User: How can a helical minibinder grip a surface of exposed backbone, small polar side chains and hydrophobic patches, bordered by charges? The site is on a fibronectin type-III domain of human protogenin.

Target: PLRPPEISLTSRSPTDILISWLPIPAKYRRGQVVLYRLSFRLSTENSIQVLELPGTTHEYLLEGLKPDSVYLVRITAATRVGLGESSVWTSHRTPKA

Starting binder: SVDETLRRFRARLIYIINNLGDEEAYHELRRILAEIERGERRLRRLGASGRYFTPQEYEDLAEDFRQIREFAERHLARRAESRAEARAAAAQ

Modelled complex:
Amino acid sequence: PLRPPEISLTSRSPTDILISWLPIPAKYRRGQVVLYRLSFRLSTENSIQVLELPGTTHEYLLEGLKPDSVYLVRITAATRVGLGESSVWTSHRTPKA
Amino acid sequence: SVDETLRRFRARLIYIINNLGDEEAYHELRRILAEIERGERRLRRLGASGRYFTPQEYEDLAEDFRQIREFAERHLARRAESRAEARAAAAQ
Repeated sequence: PLRPPEISLTSRSPTDILISWLPIPAKYRRGQVVLYRLSFRLSTENSIQVLELPGTTHEYLLEGLKPDSVYLVRITAATRVGLGESSVWTSHRTPKA
Repeated sequence: SVDETLRRFRARLIYIINNLGDEEAYHELRRILAEIERGERRLRRLGASGRYFTPQEYEDLAEDFRQIREFAERHLARRAESRAEARAAAAQ
């Protein structure tokens, strides 16, 4: 199964998180990734928000977030045969306002 | 192996970005970029020999080095911008 990319999480302001990821090794990627599914939630809530991004994407800026709050983020790559393996949830605390 | 080297670079980059403050990350990103560039040169030498890789394997590894270098460069640039902005704000 297609492995998930590894992600990094950084904030440029108290209300955003820049999610960046390294592409999986080329030998596994050739002609395979059609989209990334990005999931996130506030750590104190069960509601998960999901975005689908083009397979050529290597970063995405989440905006409109709560300051000084812990968010959990995970990513999954998909091929034409379906979703690959989801990454573990990675936590990030947004800065204080 | 080259695959192992790339795996270690990926892990170090993610660690740097996720765990270090801007100043420390800036310096570590500069350091790892130099190492990545040396790895790229080593890969080119091995590839030129014709003894270690099929053409496809070589292209895949070269692409992988390019991707990690570009990732490191983007994050280094962001850290340099943050440093410049902080210095400008302090001067006002």

Advisor: The binder lays helices 1 and 3 across the target's strands and a neighboring proline-rich stretch. All structures here are modeled, and the effects on binding are estimates that no experiment has tested. Each variant is built on, and compared with, the current lead, initially the starting binder.

User: What does D64Y+Q67E do in helix 3?

Advisor: It is predicted to weaken binding greatly. Binder Asp64 hydrogen-bonds to the backbone of target Ala26, while binder Gln67 rests against target Pro23. Tyrosine probably cannot reproduce that bond, but the variant has no reliable placement to confirm this.

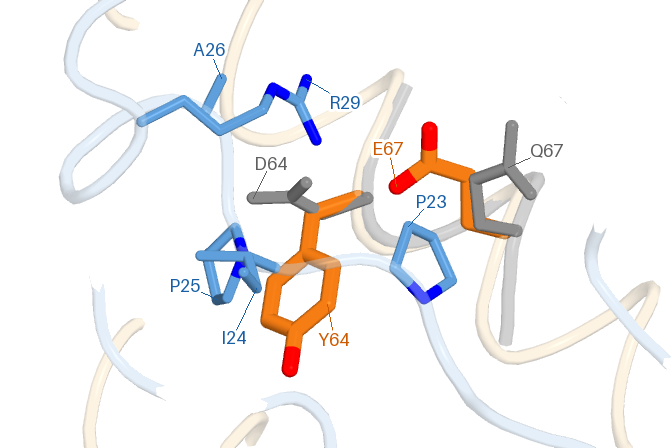
D64Y+Q67E near target Pro23, Pro25 and Ala26, with old side chains gray, new ones orange and target residues blue. Dashes in these pictures mark polar contacts in a single prediction; the text counts only contacts that most of the models share.

User: And I17L+E63A?

Advisor: Predicted affinity rises, making this the current lead. In helix 1, Leu17 lies against target Ser8 as isoleucine does. In helix 3, Ala63 gives up glutamate's contact with target Ala26 and salt bridge to target Arg29. These contacts do not explain the gain.

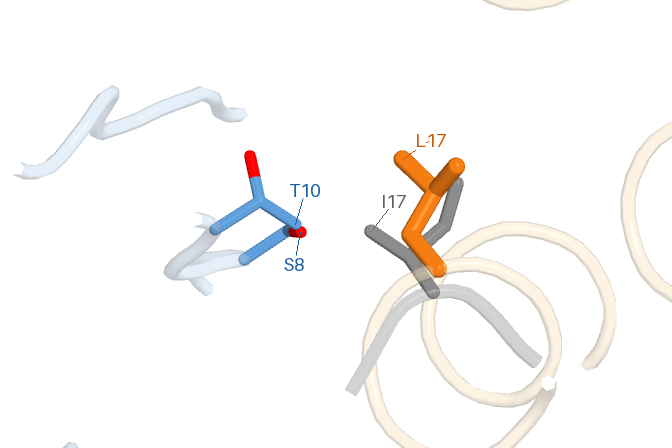
I17L beside target Ser8 and Thr10.

User: What about I14N+L17Y?

Advisor: This variant is predicted to bind far worse. Position 14 in helix 1 trades packing against target Glu6, Ile7 and Leu22 for a hydrogen bond to Glu6. Binder Tyr17 still meets target Ser8, but binder Asn18 loses its bond to the target's Ile7 backbone. Lost hydrophobic contact plausibly contributes.

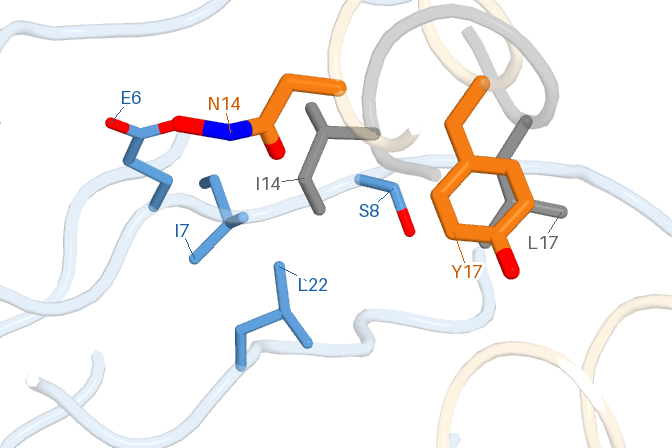
I14N+L17Y with target Glu6, Ile7, Ser8 and Leu22.

User: How does R74L+R78N fare?

Advisor: Predicted affinity falls steeply, and the binding geometry becomes uncertain. In the current lead's helix 3, Arg74 hydrogen-bonds to target His58 and Arg78 pairs with target Glu59. Removing both positive charges may leave that acidic residue without a partner.

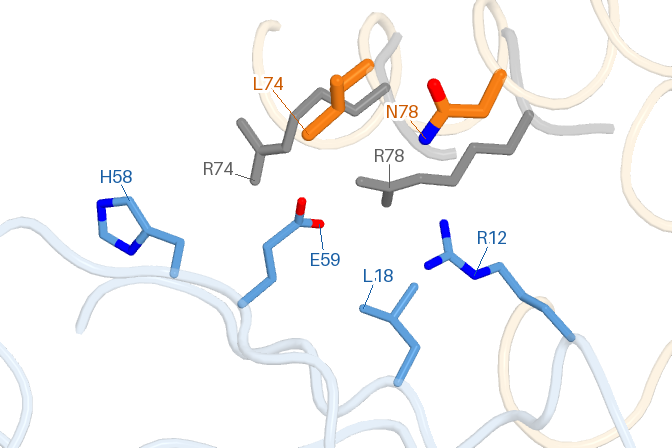
R74L+R78N near target Arg12, Leu18, His58 and Glu59.

User: What happens with F71L+R74M?

Advisor: The pair is predicted to be very damaging. Binder Phe71, in helix 3, covers target Ser20, Trp21 and Leu22. Leucine offers less surface, and methionine lacks arginine's hydrogen-bond donors. Either could matter, though no dependable complex emerges.

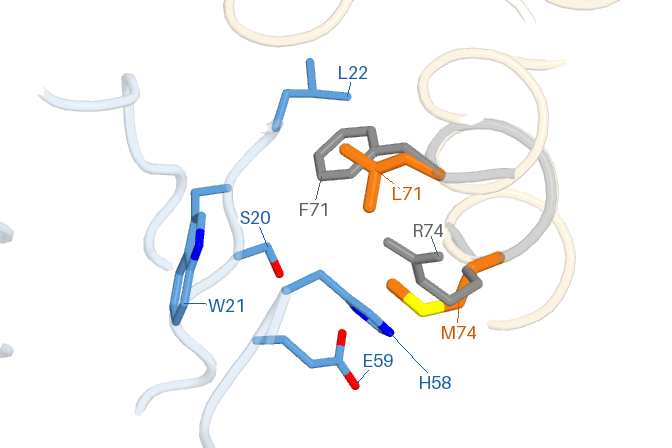
F71L+R74M overlaid on the earlier pose, near target Trp21, Leu22 and His58.

User: And R10Y+L17Q in helix 1?

Advisor: It is predicted to bind much worse, with no trustworthy orientation. Binder Arg10 lies along target Leu22 and Pro25, where a rigid ring may fit less readily than a flexible chain. Glutamine's effect beside target Ser8 cannot be separated out.

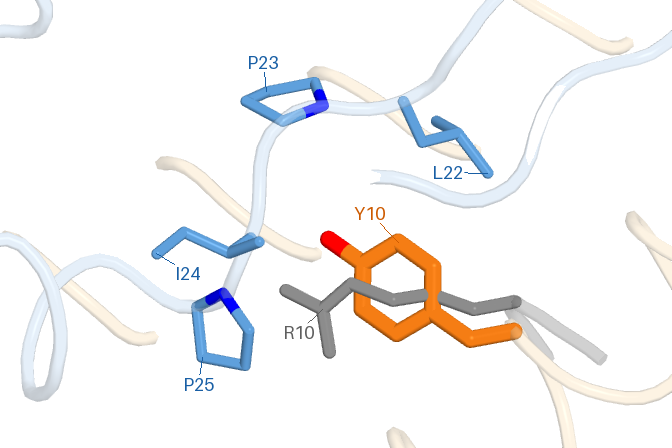
R10Y overlaid on the earlier pose, beside target Leu22 through Pro25.

User: What does Q67R+R74E do?

Advisor: Predicted affinity drops sharply. Binder Arg67 keeps the contact with target Pro23 but approaches target Arg29, while binder Glu74 bonds to target His58 but sits near target Glu59. Repulsion between like charges probably outweighs a new hydrogen bond from binder Arg10 to the target's Pro23 backbone.

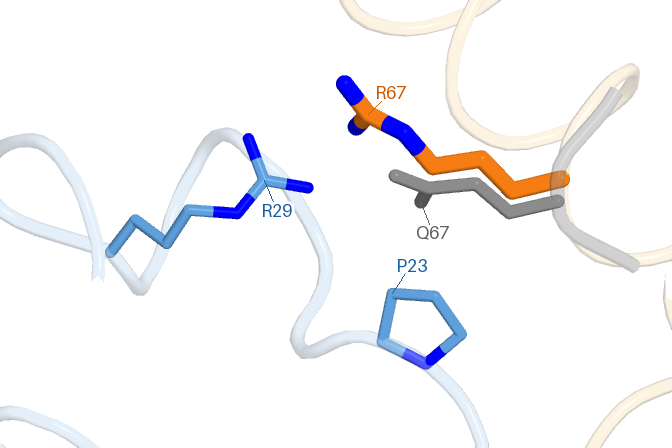
Q67R with target Pro23 and Arg29.

User: How about R10K+F71H?

Advisor: These edits are predicted to weaken binding severely, leaving the new contacts unresolved. Both original side chains touch target Leu22. Lysine preserves charge but changes shape, and histidine is smaller and more polar than phenylalanine, so packing may suffer.

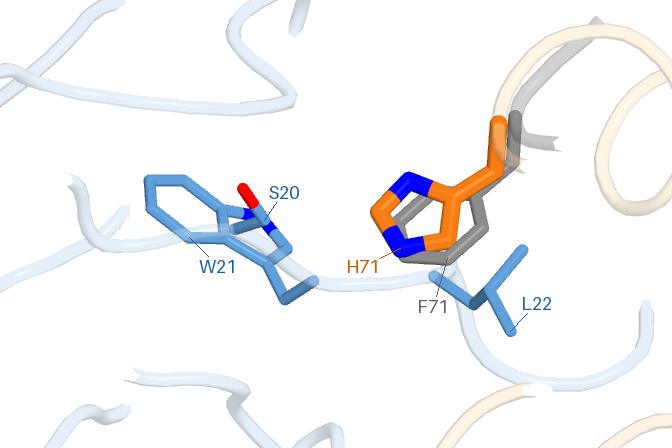
F71H superimposed on the earlier pose, by target Ser20, Trp21 and Leu22.

User: And A11N+R74H?

Advisor: The variant is predicted to bind worse. Position 11 in helix 1 only grazes target Glu6 with either side chain. Binder His74 touches target His58 without arginine's hydrogen bond, and binder Asn18 loses its bond to target Ile7. Both losses may count.

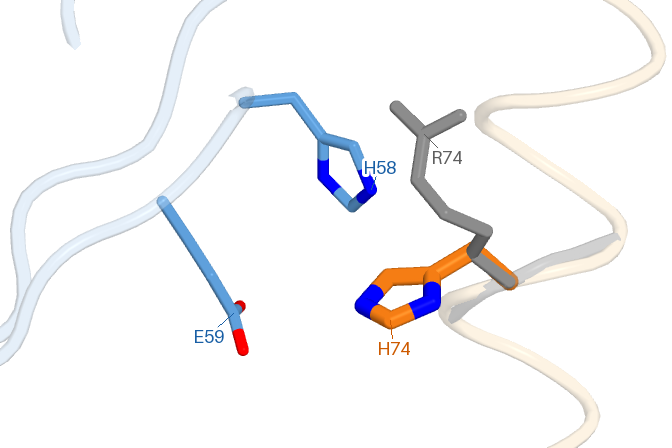
R74H near target His58 and Glu59, with the old binder laid onto the new pose.

User: What follows from D3N+R74N?

Advisor: Predicted affinity falls. In helix 1, Asn3 touches target Lys27 but cannot form aspartate's salt bridge. Binder Asn74 scarcely reaches target His58, and binder Asn18 again loses its bond to target Ile7. Lost charge and reach are both plausible causes.

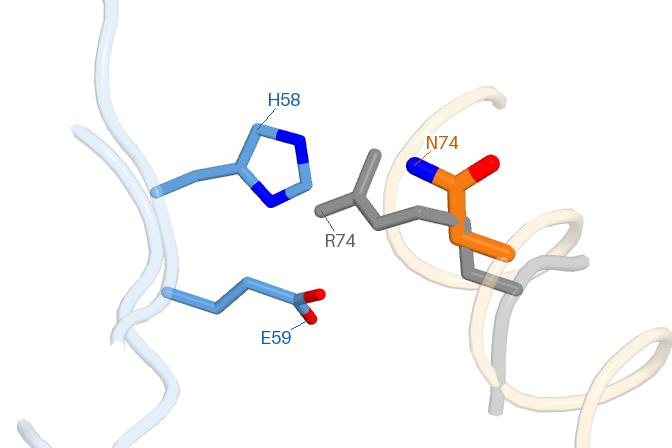
R74N beside target His58 and Glu59.

User: And D64F+Q67I?

Advisor: Binding is predicted to weaken greatly, with no settled placement on the target. Hydrophobic side chains might seem suited to target Pro23 and Pro25, but phenylalanine cannot accept the hydrogen bond that binder Asp64 receives from the target's Ala26 backbone. Its bulk, or the branching of binder Ile67, may also interfere.

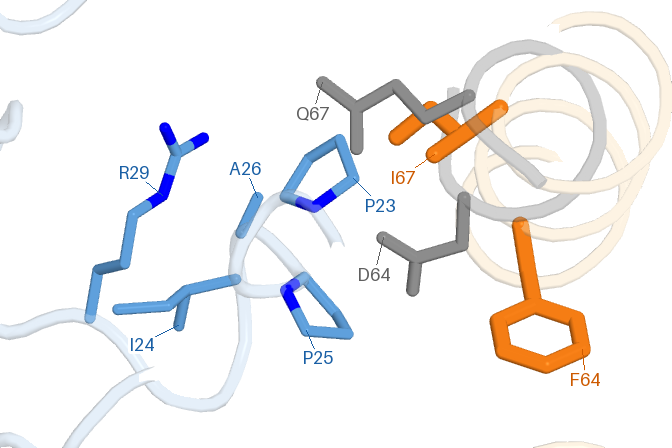
D64F+Q67I near target Pro23, Pro25 and Ala26.

User: What about D3E+L17T?

Advisor: It is predicted to strengthen binding greatly and becomes the current lead. The longer binder Glu3 keeps the salt bridge to target Lys27 and also lies against it. Binder Thr17 replaces simple packing with a hydrogen bond to target Ser8, a natural partner for its hydroxyl. Either edit, or both, could supply the gain.

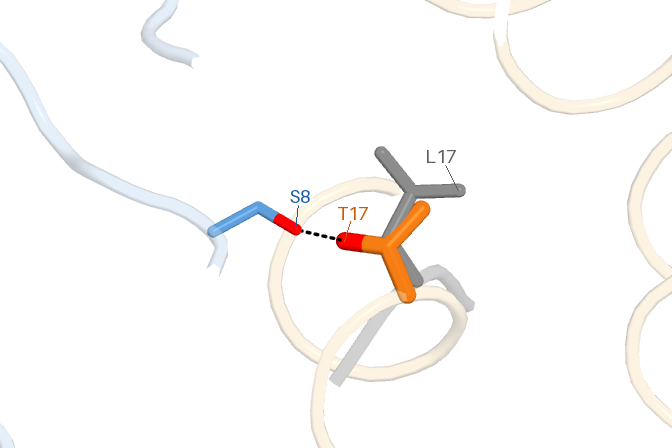
L17T beside target Ser8.

User: How does N18Y+D64N fare?

Advisor: It is predicted to be highly damaging, and no credible arrangement is found. Asn18 in helix 1 bonds to the backbone of target Ile7 and Leu9, which bulky tyrosine is unlikely to mimic. Neutral binder Asn64 may also accept the target's Ala26 backbone hydrogen bond less well.

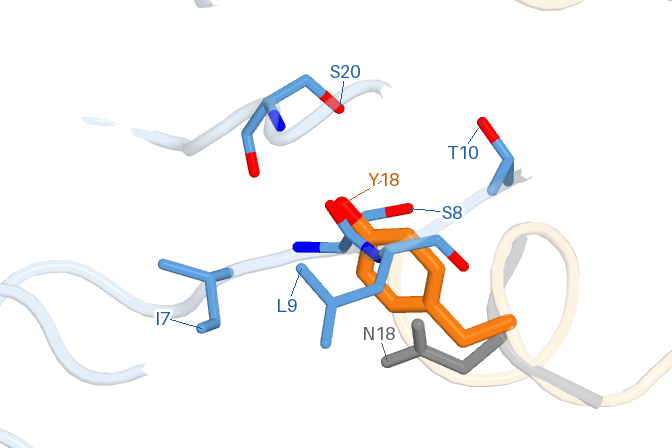
N18Y overlaid on the earlier pose, near target Ile7, Ser8 and Leu9.

User: And E3K+R74K?

Advisor: This pair is predicted to weaken binding. Binder Lys3 faces target Lys27 with a like charge, presumably turning attraction into repulsion. Binder Lys74 retains the salt bridge to target Glu59 that Arg74 makes in the current lead, but loses contact with target His58.

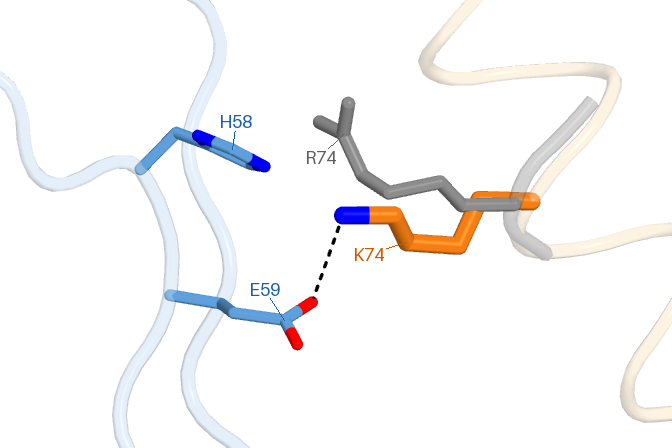
R74K beside target His58 and Glu59.

User: What does N18S+H75V do?

Advisor: Predicted affinity falls. Binder Ser18 bonds to target Ser8 instead of the backbone of Ile7 and Leu9, and Val75 in helix 3 loses histidine's hydrogen bond to target Ser20. Binder Thr17 now merely touches target Ser8, and binder Ile68 parts from target Leu22. The cost is probably spread across both helices.

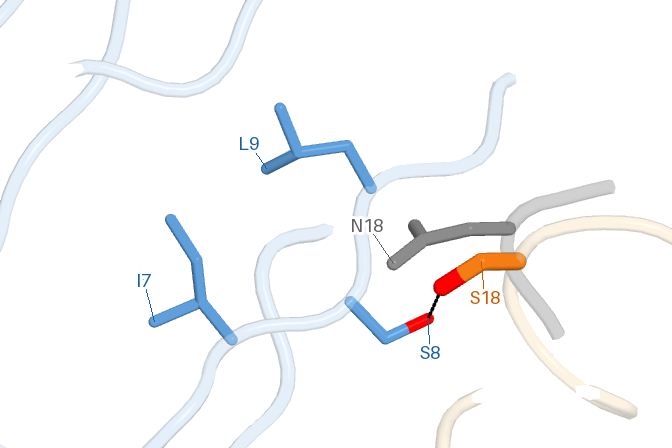
N18S with target Ile7, Ser8 and Leu9.

User: How about T17I+D60E?

Advisor: The variant is predicted to bind far worse. Binder Ile17 touches target Ser8 but has no hydroxyl to bond with it. Position 60 in helix 3 meets target Ala26 with either acid. Elsewhere, binder Asn18 gains contact with target Ser8, while binder Arg74 loses its salt bridge to target Glu59. The missing polar interactions may account for the decline.

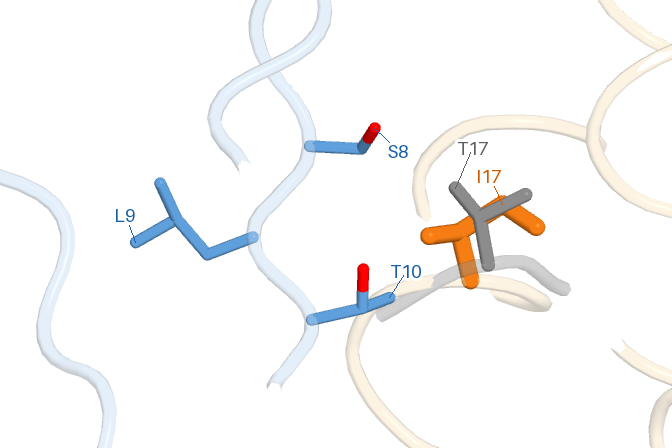
T17I near target Ser8, Leu9 and Thr10.

User: What happens with Y15E+R78L?

Advisor: The pair is predicted to be tolerated, with affinity about unchanged, so the current lead stays. Position 15 in helix 1 makes no lasting contact either way. Binder Leu78 rests against target Arg12, giving up target Leu18 and the salt bridge to Glu59. Binder Phe71 gains contact with target Ser8 as binder Arg74 leaves target His58, so gains and losses may cancel.

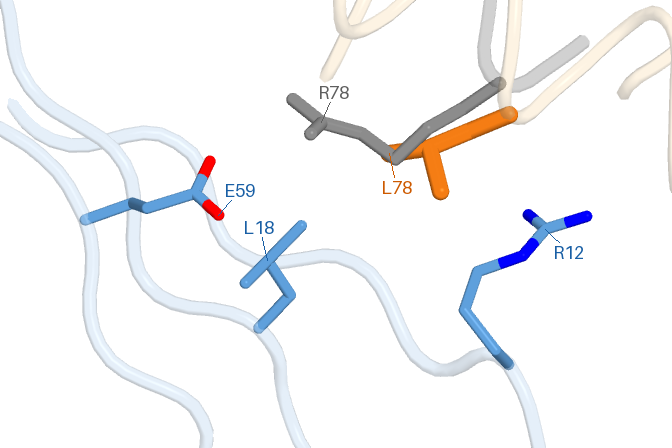
R78L with target Arg12, Leu18 and Glu59.

User: And I14M+N18E?

Advisor: Predicted affinity falls sharply. Binder Met14 still touches target Glu6 and Leu22 but no longer Ile7. Binder Glu18 keeps the bond to the target's Leu9 backbone and adds one to Ser8, yet also loses Ile7. A carboxylate cannot donate a hydrogen bond as asparagine's amide does, which probably makes it a poorer match for this strand.

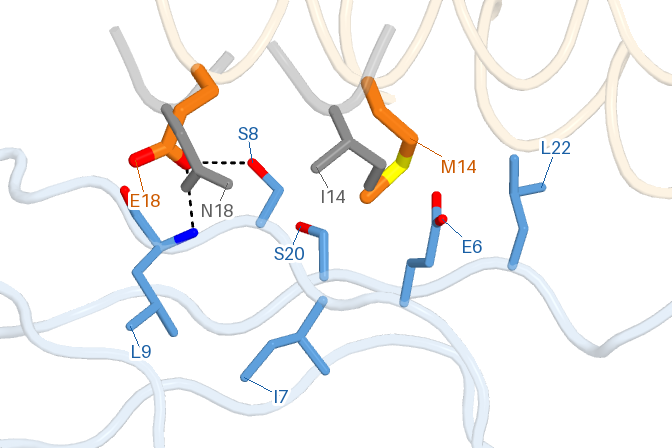
I14M+N18E near target Glu6, Ile7, Ser8, Leu9 and Leu22.

User: What about F71I+R78K?

Advisor: These edits are predicted to be very damaging, and the bound arrangement is uncertain. Isoleucine may cover target Ser20, Trp21 and Leu22 less well than a flat ring. Lysine keeps the charge at binder position 78, where leucine appears in a tolerated variant, so losing Phe71 is the likelier cause, though no variant isolates it.

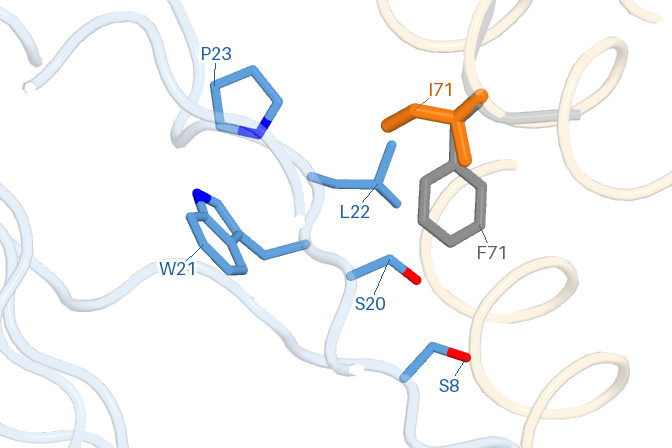
F71I overlaid on the earlier pose, by target Ser20, Trp21 and Leu22.

User: Which design ranks highest overall?

Advisor: The current lead, carrying D3E+I17T+E63A relative to the start. It is predicted to bind far better than the starting binder, and its interface is modeled with confidence.

Final binder: SVEETLRRFRARLIYITNNLGDEEAYHELRRILAEIERGERRLRRLGASGRYFTPQEYEDLAADFRQIREFAERHLARRAESRAEARAAAAQ

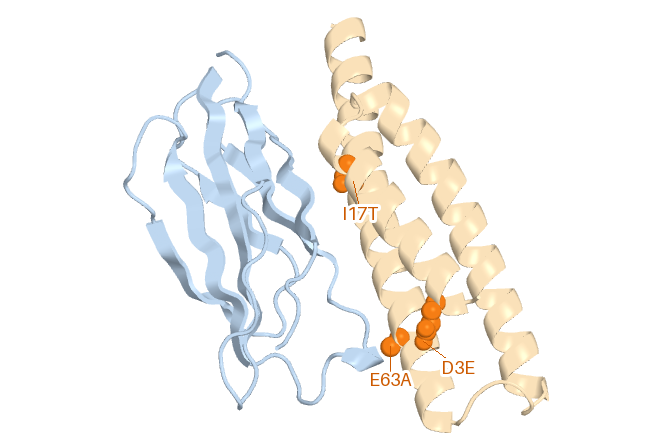
The final complex, with the target pale blue, the binder pale orange and side chains that differ from the start as orange spheres.

User: What does this target want from a binder?

Advisor: The predictions favor a hydrophobic center held in place by well-matched polar groups, although paired edits make each position's role an inference. Binder Ile14 and aromatic Phe71 gather around target Leu22, joined by binder Ile68 and the long chain of Arg10. Exposed target backbone is best met by the amide of binder Asn18, at Ile7 and Leu9, and the carboxylate of binder Asp64, at Ala26.

Around that center, they favor a small hydroxyl side chain at binder position 17 for target Ser8, glutamate at 3 for target Lys27, and arginine at 74 for target His58 and Glu59. Binder Gln67 and His75 add contacts with target Pro23 and Ser20, while the salt bridges from positions 63 and 78 appear dispensable. The predictions argue against rings at 10, 18 or 64, smaller side chains at 71, a polar residue at 14, and like charges beside target Lys27, Arg29 or Glu59.